# Mutating a nanobody against a mycobacterial Sushi domain protein

A tryptophan sits in a loop of this target, with a glutamate on one side and a proline on the other. The protein is a Sushi domain-containing protein from Mycobacteriaceae, and the binder was a nanobody. Nothing here was measured in an experiment: the structures and binding effects are all computational predictions.

Target sequence: MLAETYGVRHFGTPSGNIFCTIDNEWPKPSVRCDLNKATFTPPPRPTRDCYGVWGRSVTMTIGENPAFRCISDSAGGENLFVLKYGDDTKVGPFQCSSRNDGITCVDTTSSRGFRLAQQSYEFLH

Starting nanobody: QVQLVESGGGLVQAGGTLKLSCAASGSIASFDLLAWYRQAPGKQRELVASIYSDGATYYADSVKGRFTISKDNAENTLYLRMNSLKPEDTAVYYCKARRERSRRILQYWGQGTQVTVSS

Co-folded model of the target and the binder:
């Protein structure tokens, strides 16, 4: 398991479909994961506040619930670091786990989190 | 591409002072955050201090009151003044810069400078 107390960690899944960033360097820790492809039905698009891509990005700031976000570009991180199936990575309060059923990121102080895969998503409480 | 080069490390007795410098090959004014990290043998790399584009600063609890981070945009240089040094401050110190573009956080690291504090 790769673990750090502070900093920024970029990583992707072995399939190359999901790219994530844990940021524990800015004032509040957060984690964001973006998908290239998704076949699941996301929550309804915000009609007034979303002029970009919907259903392809989830963000969670510490102390808050995970939520989809509207993104204005598809600049998902092409990273050299691939989080292999079975492996975990952790920066500060956030730990992400790569498994066959997708990527799961959890706020280890609250057990809030999310799981993302091409065909499904889940918010954890 | 930005290169970062640290200098000013060395051997110092406990209670001593060192000033680290980090020279950038390009403008540091455009970075969202500049920081000093350190890594002692067998330990994880840890954040020591950071300075944001608006001038706000952050210090790890272990160094607060003893270390001061500063920058000079005209000279494209980041500094860390370390006072009241302790043996536990012994580590390789790294300069880091970050710039956020859209979704990406671009990160630039120096090669490190050794600080050794003898008792």
């Amino acid at each position: 398991m790769l673990a750090e107390t502070y900093g920024v960690r970029h990583f992707g899944t072995p399939s190359g479909n999901i790219f994530c960033t844990i940021d524990n360097e800015w004032p509040k820790p957060s984690v964001r994961c973006d998908l290239n492809k998704a076949t699941f039905t996301p929550p309804p698009r915000p009609t007034r506040d979303c002029y970009g891509v919907w259903g392809r990005s989830v963000t969670m700031t510490i102390g808050e619930n995970p939520a989809f976000r509207c993104i204005s570009d598809s600049a998902g991180g092409e990273n050299l670091f691939v989080l292999k199936y079975g492996d975990d990575t952790k920066v500060g309060p956030f730990q992400c786990s790569s498994r066959n059923d997708g990527i799961t990121c959890v706020d280890t102080t609250s057990s809030r989190g999310f799981r993302l895969a091409q065909q499904s998503y889940e918010f954890l409480h | 591409q930005v290169q970062l080069v640290e200098s000013g490390g060395g051997l110092v007795q406990a209670g001593g002072t060192l000033k680290l410098s980090c020279a950038a090959s390009g403008s540091i004014a455009s970075f969202d955050l500049l920081a000093w990290y350190r890594q002692a043998p067998g330990k994880q790399r840890e954040l020591v201090a950071s300075i944001y584009s608006d001038g706000a600063t952050y210090y790890a609890d272990s160094v607060k009151g003893r270390f001061t981070i500063s920058k000079d945009n005209a000279e494209n240089t980041l500094y860390l003044r370390m006072n009241s040094l302790k043996p536990e401050d012994t580590a390789v110190y790294y300069c880091k810069a970050r710039r956020e573009r859209s979704r990406r956080i671009l990160q630039y690291w120096g090669q490190g400078t050794q600080v050794t504090v003898s008792s």

Numbering runs sequentially along each chain, without an antibody scheme. In the starting model, the nanobody's CDR1 and CDR2 loops lay against that tryptophan, W26. CDR3 reached across target strands bearing V8, H10, T21, D23 and D34, and framework residues added contacts. Each mutant was built on the reference, the best design so far, and its mutations were kept only if it became the new reference.

Mutant 1. Y52N and Y58P replaced two CDR2 tyrosines. Y52 had packed on the target's W26 and P27, and Y58 had hydrogen-bonded to its Y6. The mutant was predicted to bind about as tightly as the starting design. N52 only grazed P27, but P58 and the framework's L47 now lay against W26, perhaps making up for the lost ring.

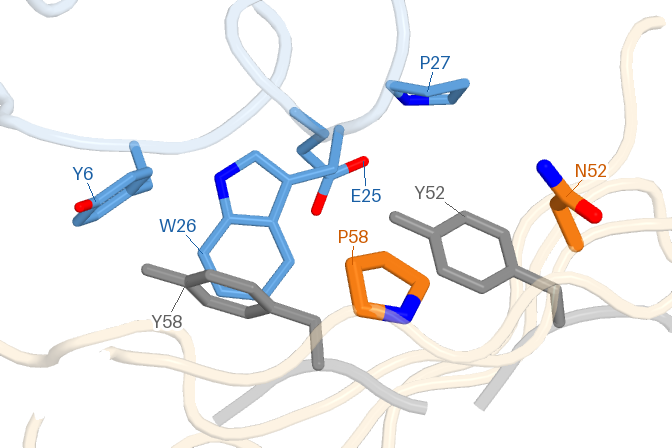
Y52N and Y58P near the target's Y6, W26 and P27, with old side chains in gray, new ones in orange and target residues in blue. These views use one predicted model apiece and draw its polar contacts as dashes; the text counts only contacts that most of the models share.

Mutant 2. L33S in CDR1 came with Y52K in CDR2. L33 had rested on the target's E25 and W26, and Y52 on W26 and P27. This pair was predicted to bind more tightly and became the reference. S33 made no lasting contact, K52 hydrogen-bonded to the backbone of W26, and the nanobody's L47 settled against E25 and W26. A lysine may suit this acidic loop, though either mutation could have been responsible.

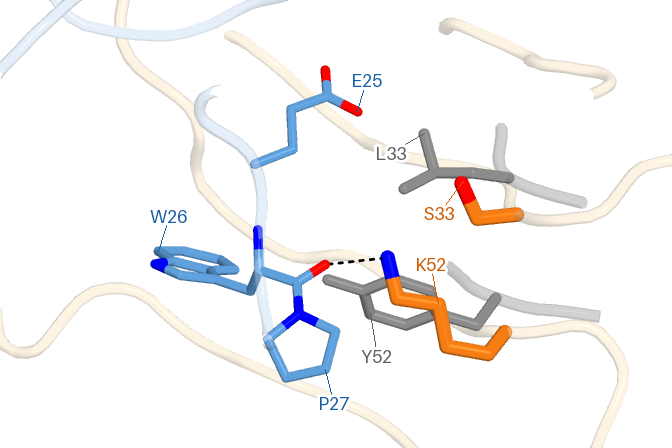
Y52K and L33S beside the target's E25, W26 and P27.

Mutant 3. K52S removed the lysine that bonded to the target's W26 backbone, and S102G changed a CDR3 serine that brushed D73. Predicted binding was essentially unchanged. S52 had no steady partner, and G102 still just brushed D73. The lysine's hydrogen bond therefore seemed dispensable.

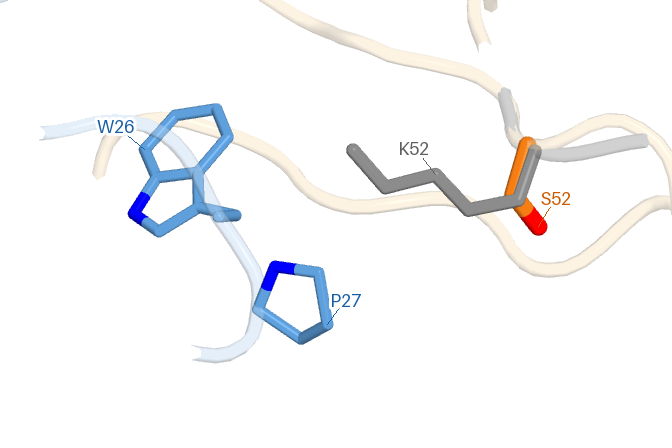
K52S with the target's W26 and P27.

Mutant 4. Y58E was combined with R103N and R104F in CDR3. In the reference, Y58 lay on the target's W26 and P27. R103 formed a salt bridge with D34 and packed on F19 and the D73–G76 stretch, close to the like-charged R32, while R104 bonded to the backbone of E78. The mutant was predicted to bind much more weakly. No reliable pose emerged, so the cause was unclear, but contacts in separate parts of the site had been disturbed at once.

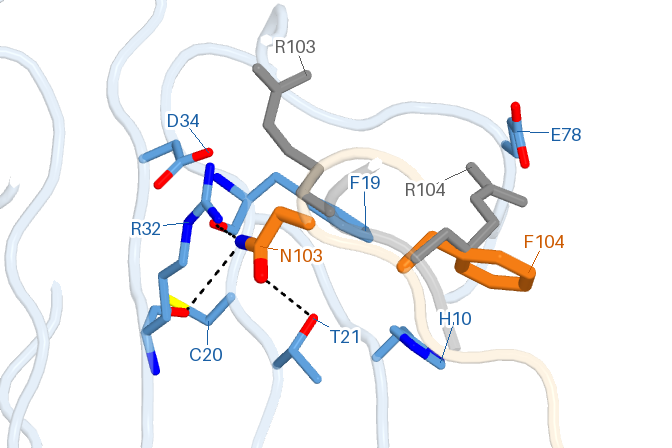
R103N and R104F among the target's H10, F19, R32, D34 and E78.

Mutant 5. R103S and R104L replaced the same arginines, which had engaged the target's D34 and E78. The prediction was for much the same binding as the reference. S103 hydrogen-bonded through its backbone to T21, and L104 packed on H10. Neither arginine appeared essential, possibly because these new contacts offset the old ones.

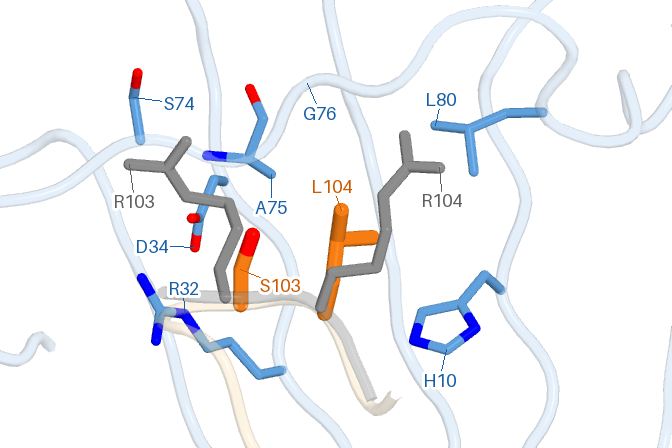
R103S and R104L near the target's H10, R32, D34 and S74.

Mutant 6. R98S and I105R both fell in CDR3. R98 had formed salt bridges with the target's D23 and E25. I105 had packed on V8, H10 and D23, with a backbone hydrogen bond to H10. Much weaker binding was predicted, and the complex could not be modelled with confidence. Serine cannot form those salt bridges, and a long, charged arginine may fit poorly against V8, but the two effects could not be separated.

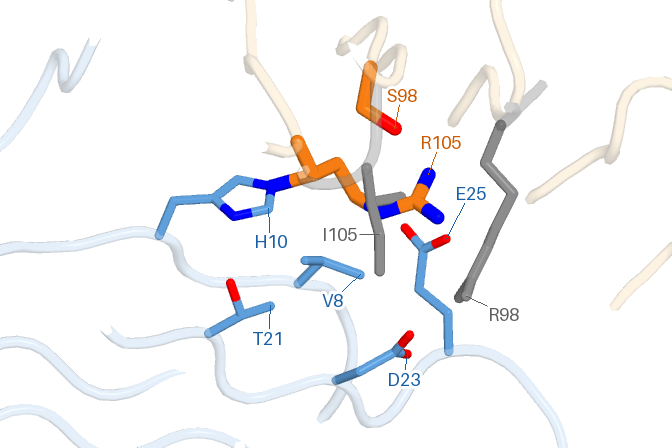
I105R and R98S with the target's V8, H10, D23 and E25.

Mutant 7. R98K altered the arginine paired with the target's D23 and E25, and R103T the one paired with D34. This mutant was predicted to bind far more weakly. Yet K98 kept both salt bridges, and T103 touched D34 and made a backbone bond to T21. The nanobody's R104 lost its bond to E78, but mutant 5 had tolerated similar losses, so the contacts did not explain the drop.

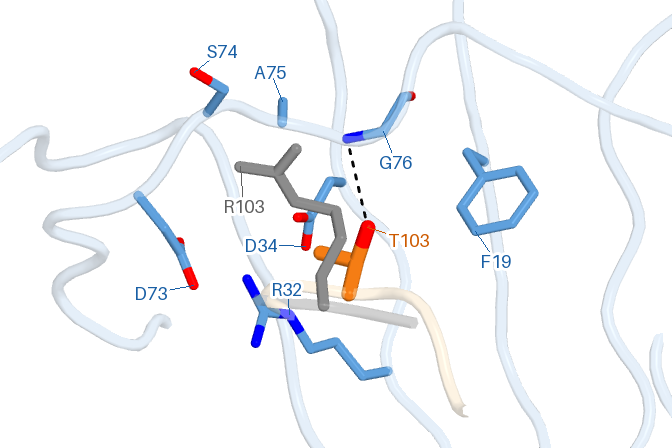
R103T near the target's F19, R32, D34 and D73.

Mutant 8. Y58V, S102N and R103N changed the tyrosine on the target's W26 and P27, the serine near D73 and the arginine bridging to D34. The three together were predicted to bind much more weakly, with no dependable pose. This mutant shared R103N and the loss of Y58 with mutant 4, making both suspects.

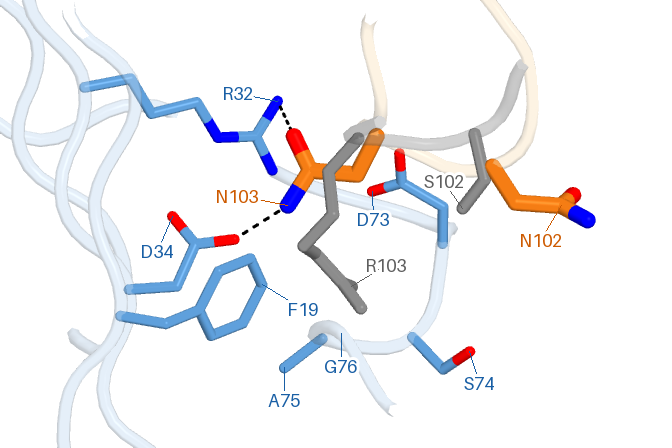
R103N and S102N beside the target's F19, R32, D34 and D73.

Mutant 9. Y58N took the ring away from the target's W26 and P27, while R103Y put a ring in place of the arginine at F19 and D34. Predicted binding was far weaker, and the nanobody's placement was uncertain. If tyrosine offered any packing at 103, it apparently could not offset the other changes.

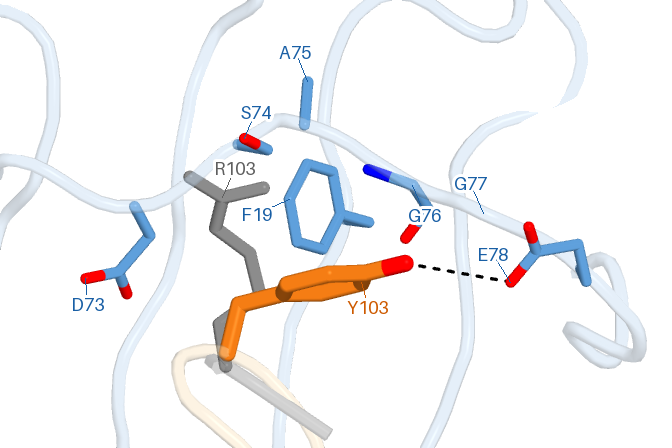
R103Y with the target's F19 and the loop from D73 to E78.

Mutant 10. S50N and G55D were both in CDR2. S50 had only skimmed the target's W26, and G55 had no regular contact. The mutant was predicted to bind more tightly, and both mutations were carried forward. N50 packed on W26 and hydrogen-bonded to its backbone, and the nearby K52 gained contact with P27. Asparagine reaches farther than serine and its amide pairs well with backbone groups. Since D55 stayed clear of the target, N50 was the likelier contributor, though it was not tried alone.

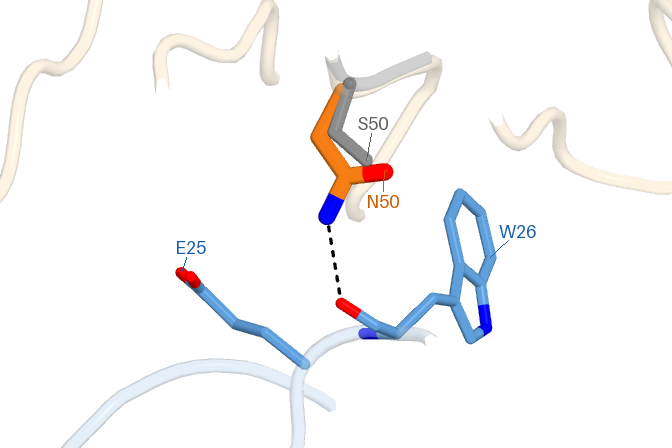
S50N next to the target's E25 and W26.

Mutant 11. K52R, K96R and R103E changed three basic residues. K52 had contacted the target's W26 backbone and P27, K96 in CDR3 had formed a salt bridge with E25, and R103 now lay against R32 and D73. The result was predicted to bind much more weakly and had no convincing pose. A glutamate at 103 might complement R32, but D34 and D73 could repel it. The two bulkier arginines may also have mattered.

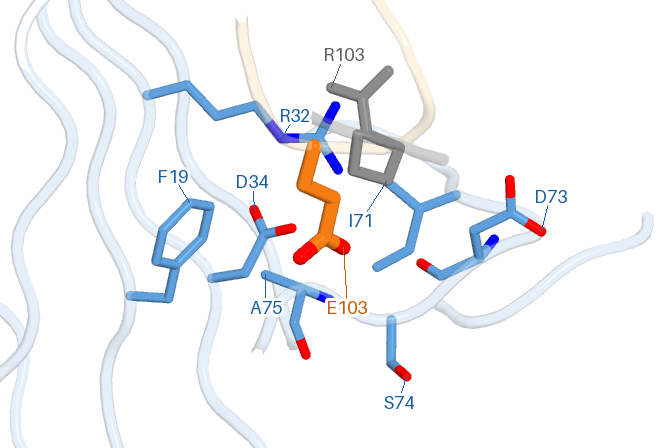
R103E laid onto the reference's pose, near the target's R32, D34 and D73.

Mutant 12. R98Q neutralized the partner of the target's D23 and E25, and S102L enlarged a residue that lightly touched D73 and S74. This pair was predicted to bind far more weakly. Q98 lay on V8 without salt bridges, and L102 found no steady contact. The nanobody's I105 lost touch with V8, R103 left R32, and E100 came close to the like-charged D73. The cost may have been spread over these changes.

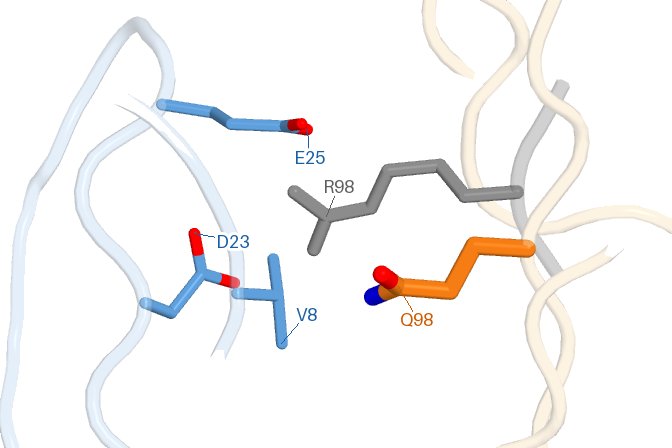
R98Q with the target's V8, D23 and E25.

Mutant 13. Y58V came with I105H, replacing the tyrosine on the target's W26 and P27 and the isoleucine on V8, H10 and D23. The model predicted much weaker binding and gave no trustworthy pose. Valine covers less surface than tyrosine, and histidine is flatter and more polar than isoleucine, so packing could have suffered at either place.

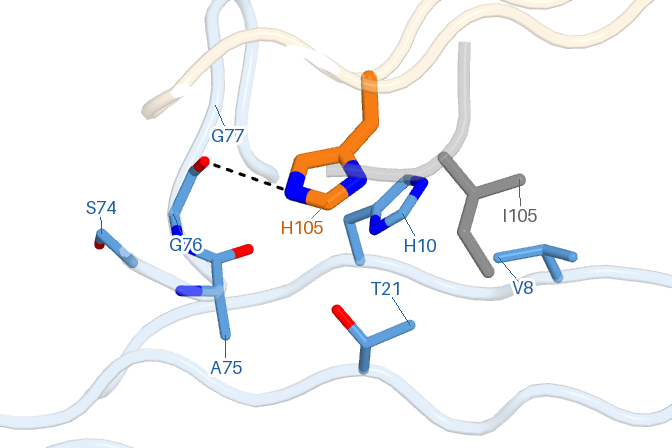
I105H near the target's V8, H10 and T21.

Mutant 14. Y59R in CDR2 joined R98L and R104P. Y59 had grazed the target's W26, R98 had bridged to D23 and E25, and R104 had only glancing contacts around H10 and F19. The mutant was predicted to bind about as well as the reference. R59 still grazed W26, P104 made no stable contact, and L98 packed on V8, while the nanobody's I105 left V8 and gained T21. The salt bridges from 98 were thus apparently replaceable. Leucine may cover V8 better than glutamine did, although the accompanying mutations differed.

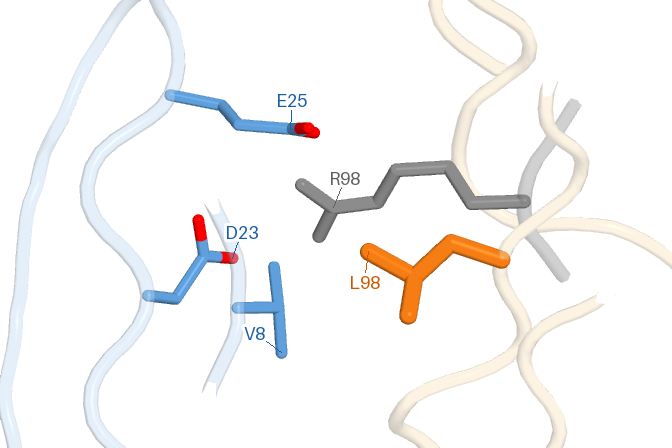
R98L beside the target's V8, D23 and E25.

Mutant 15. N50G, Y59E and I105E replaced the asparagine bonded to the target's W26, the tyrosine skimming it, and the isoleucine on V8, H10 and D23. They were predicted to make the nanobody bind much more weakly, and its position was left unresolved. Glycine has no side chain to offer W26, and E105 would bring a negative charge toward D23, both plausible penalties.

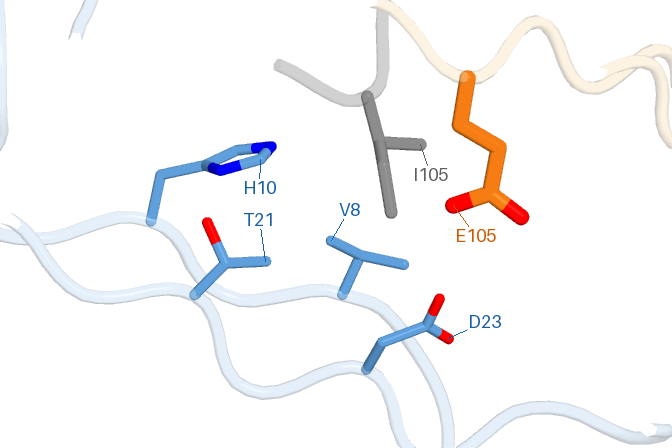
I105E among the target's V8, H10, T21 and D23.

Mutant 16. D32E in CDR1 accompanied E100R and R104I in CDR3. D32 had no steady contact, E100 sat near the target's like-charged D23, and R104 loosely touched H10, F19 and the loop around E78. This mutant was predicted to bind more tightly and became the reference. I104 packed on H10 and F19, R103 gained a bond to R32's backbone, and neither E32 nor R100 held a contact. Hydrophobic packing on the two rings and relief of repulsion at D23 may both have helped.

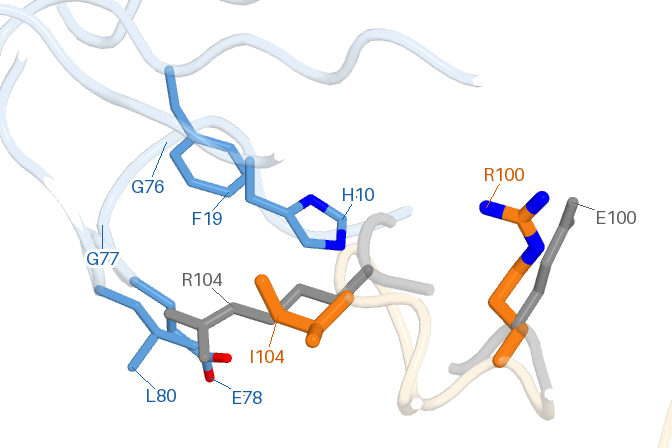
R104I and E100R with the target's H10, F19 and E78.

Mutant 17. Y58W enlarged the ring on the target's W26 and P27, and R101Y replaced a CDR3 arginine that formed a salt bridge with E78. The mutant was predicted to bind far more weakly. The new tryptophan packed on W26 but not P27, and Y101 had no stable partner. The nanobody's N50 and K52 lost their bonds to W26's backbone, and A60 lost its packing there. The larger ring may have displaced its neighbors, though the missing salt bridge could also account for the drop.

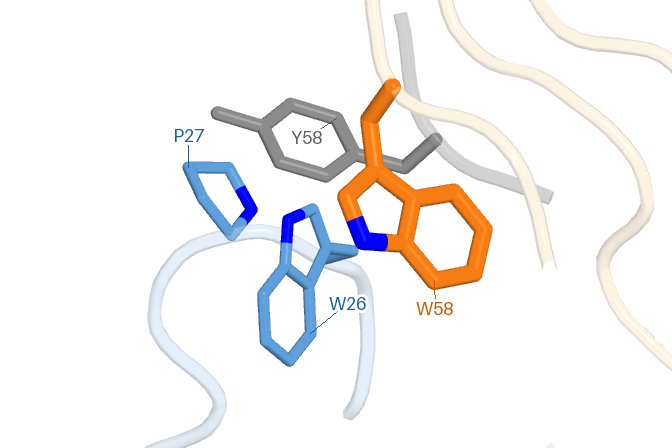
Y58W against the target's W26 and P27.

The best design was mutant 16, carrying D32E, L33S, S50N, Y52K, G55D, E100R and R104I. It was predicted to bind much more tightly than the starting nanobody, with a confidently modelled interface.

Final nanobody: QVQLVESGGGLVQAGGTLKLSCAASGSIASFESLAWYRQAPGKQRELVANIKSDDATYYADSVKGRFTISKDNAENTLYLRMNSLKPEDTAVYYCKARRRRSRIILQYWGQGTQVTVSS

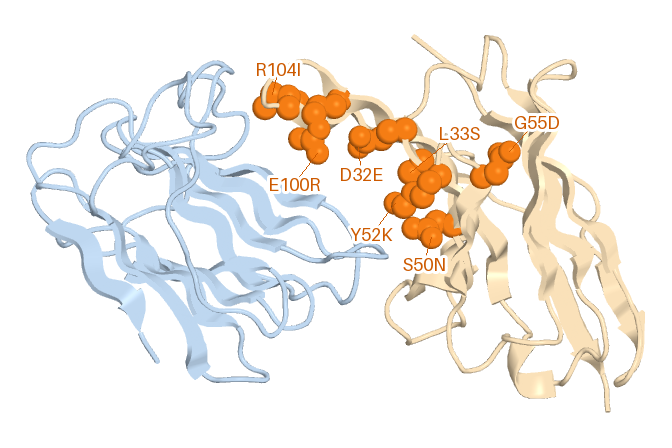
The final complex, with the target in pale blue, the nanobody in pale orange and the side chains that differ from the start as orange spheres.

The predictions favor a binder that surrounds the target's W26, with packing from L47, Y58 and A60 and an amide at 50 to reach the backbone. Tyrosine was the safest choice at 58, although proline was tolerated in the starting design. Against the target's V8, H10 and F19, they favor branched hydrophobic residues at 104 and 105.

The target's acidic D23, E25, D34 and E78 were met by the nanobody's K96, R98, R101 and R103, with Y37 also bonding to E25. Positive charge is the preferred default there, though leucine at 98 and serine at 103 were each tolerated in one combination. The predictions argue against acidic side chains facing those residues, polar or charged replacements for I105, and crowding around W26. Because every mutant combined mutations, these preferences remain inferences.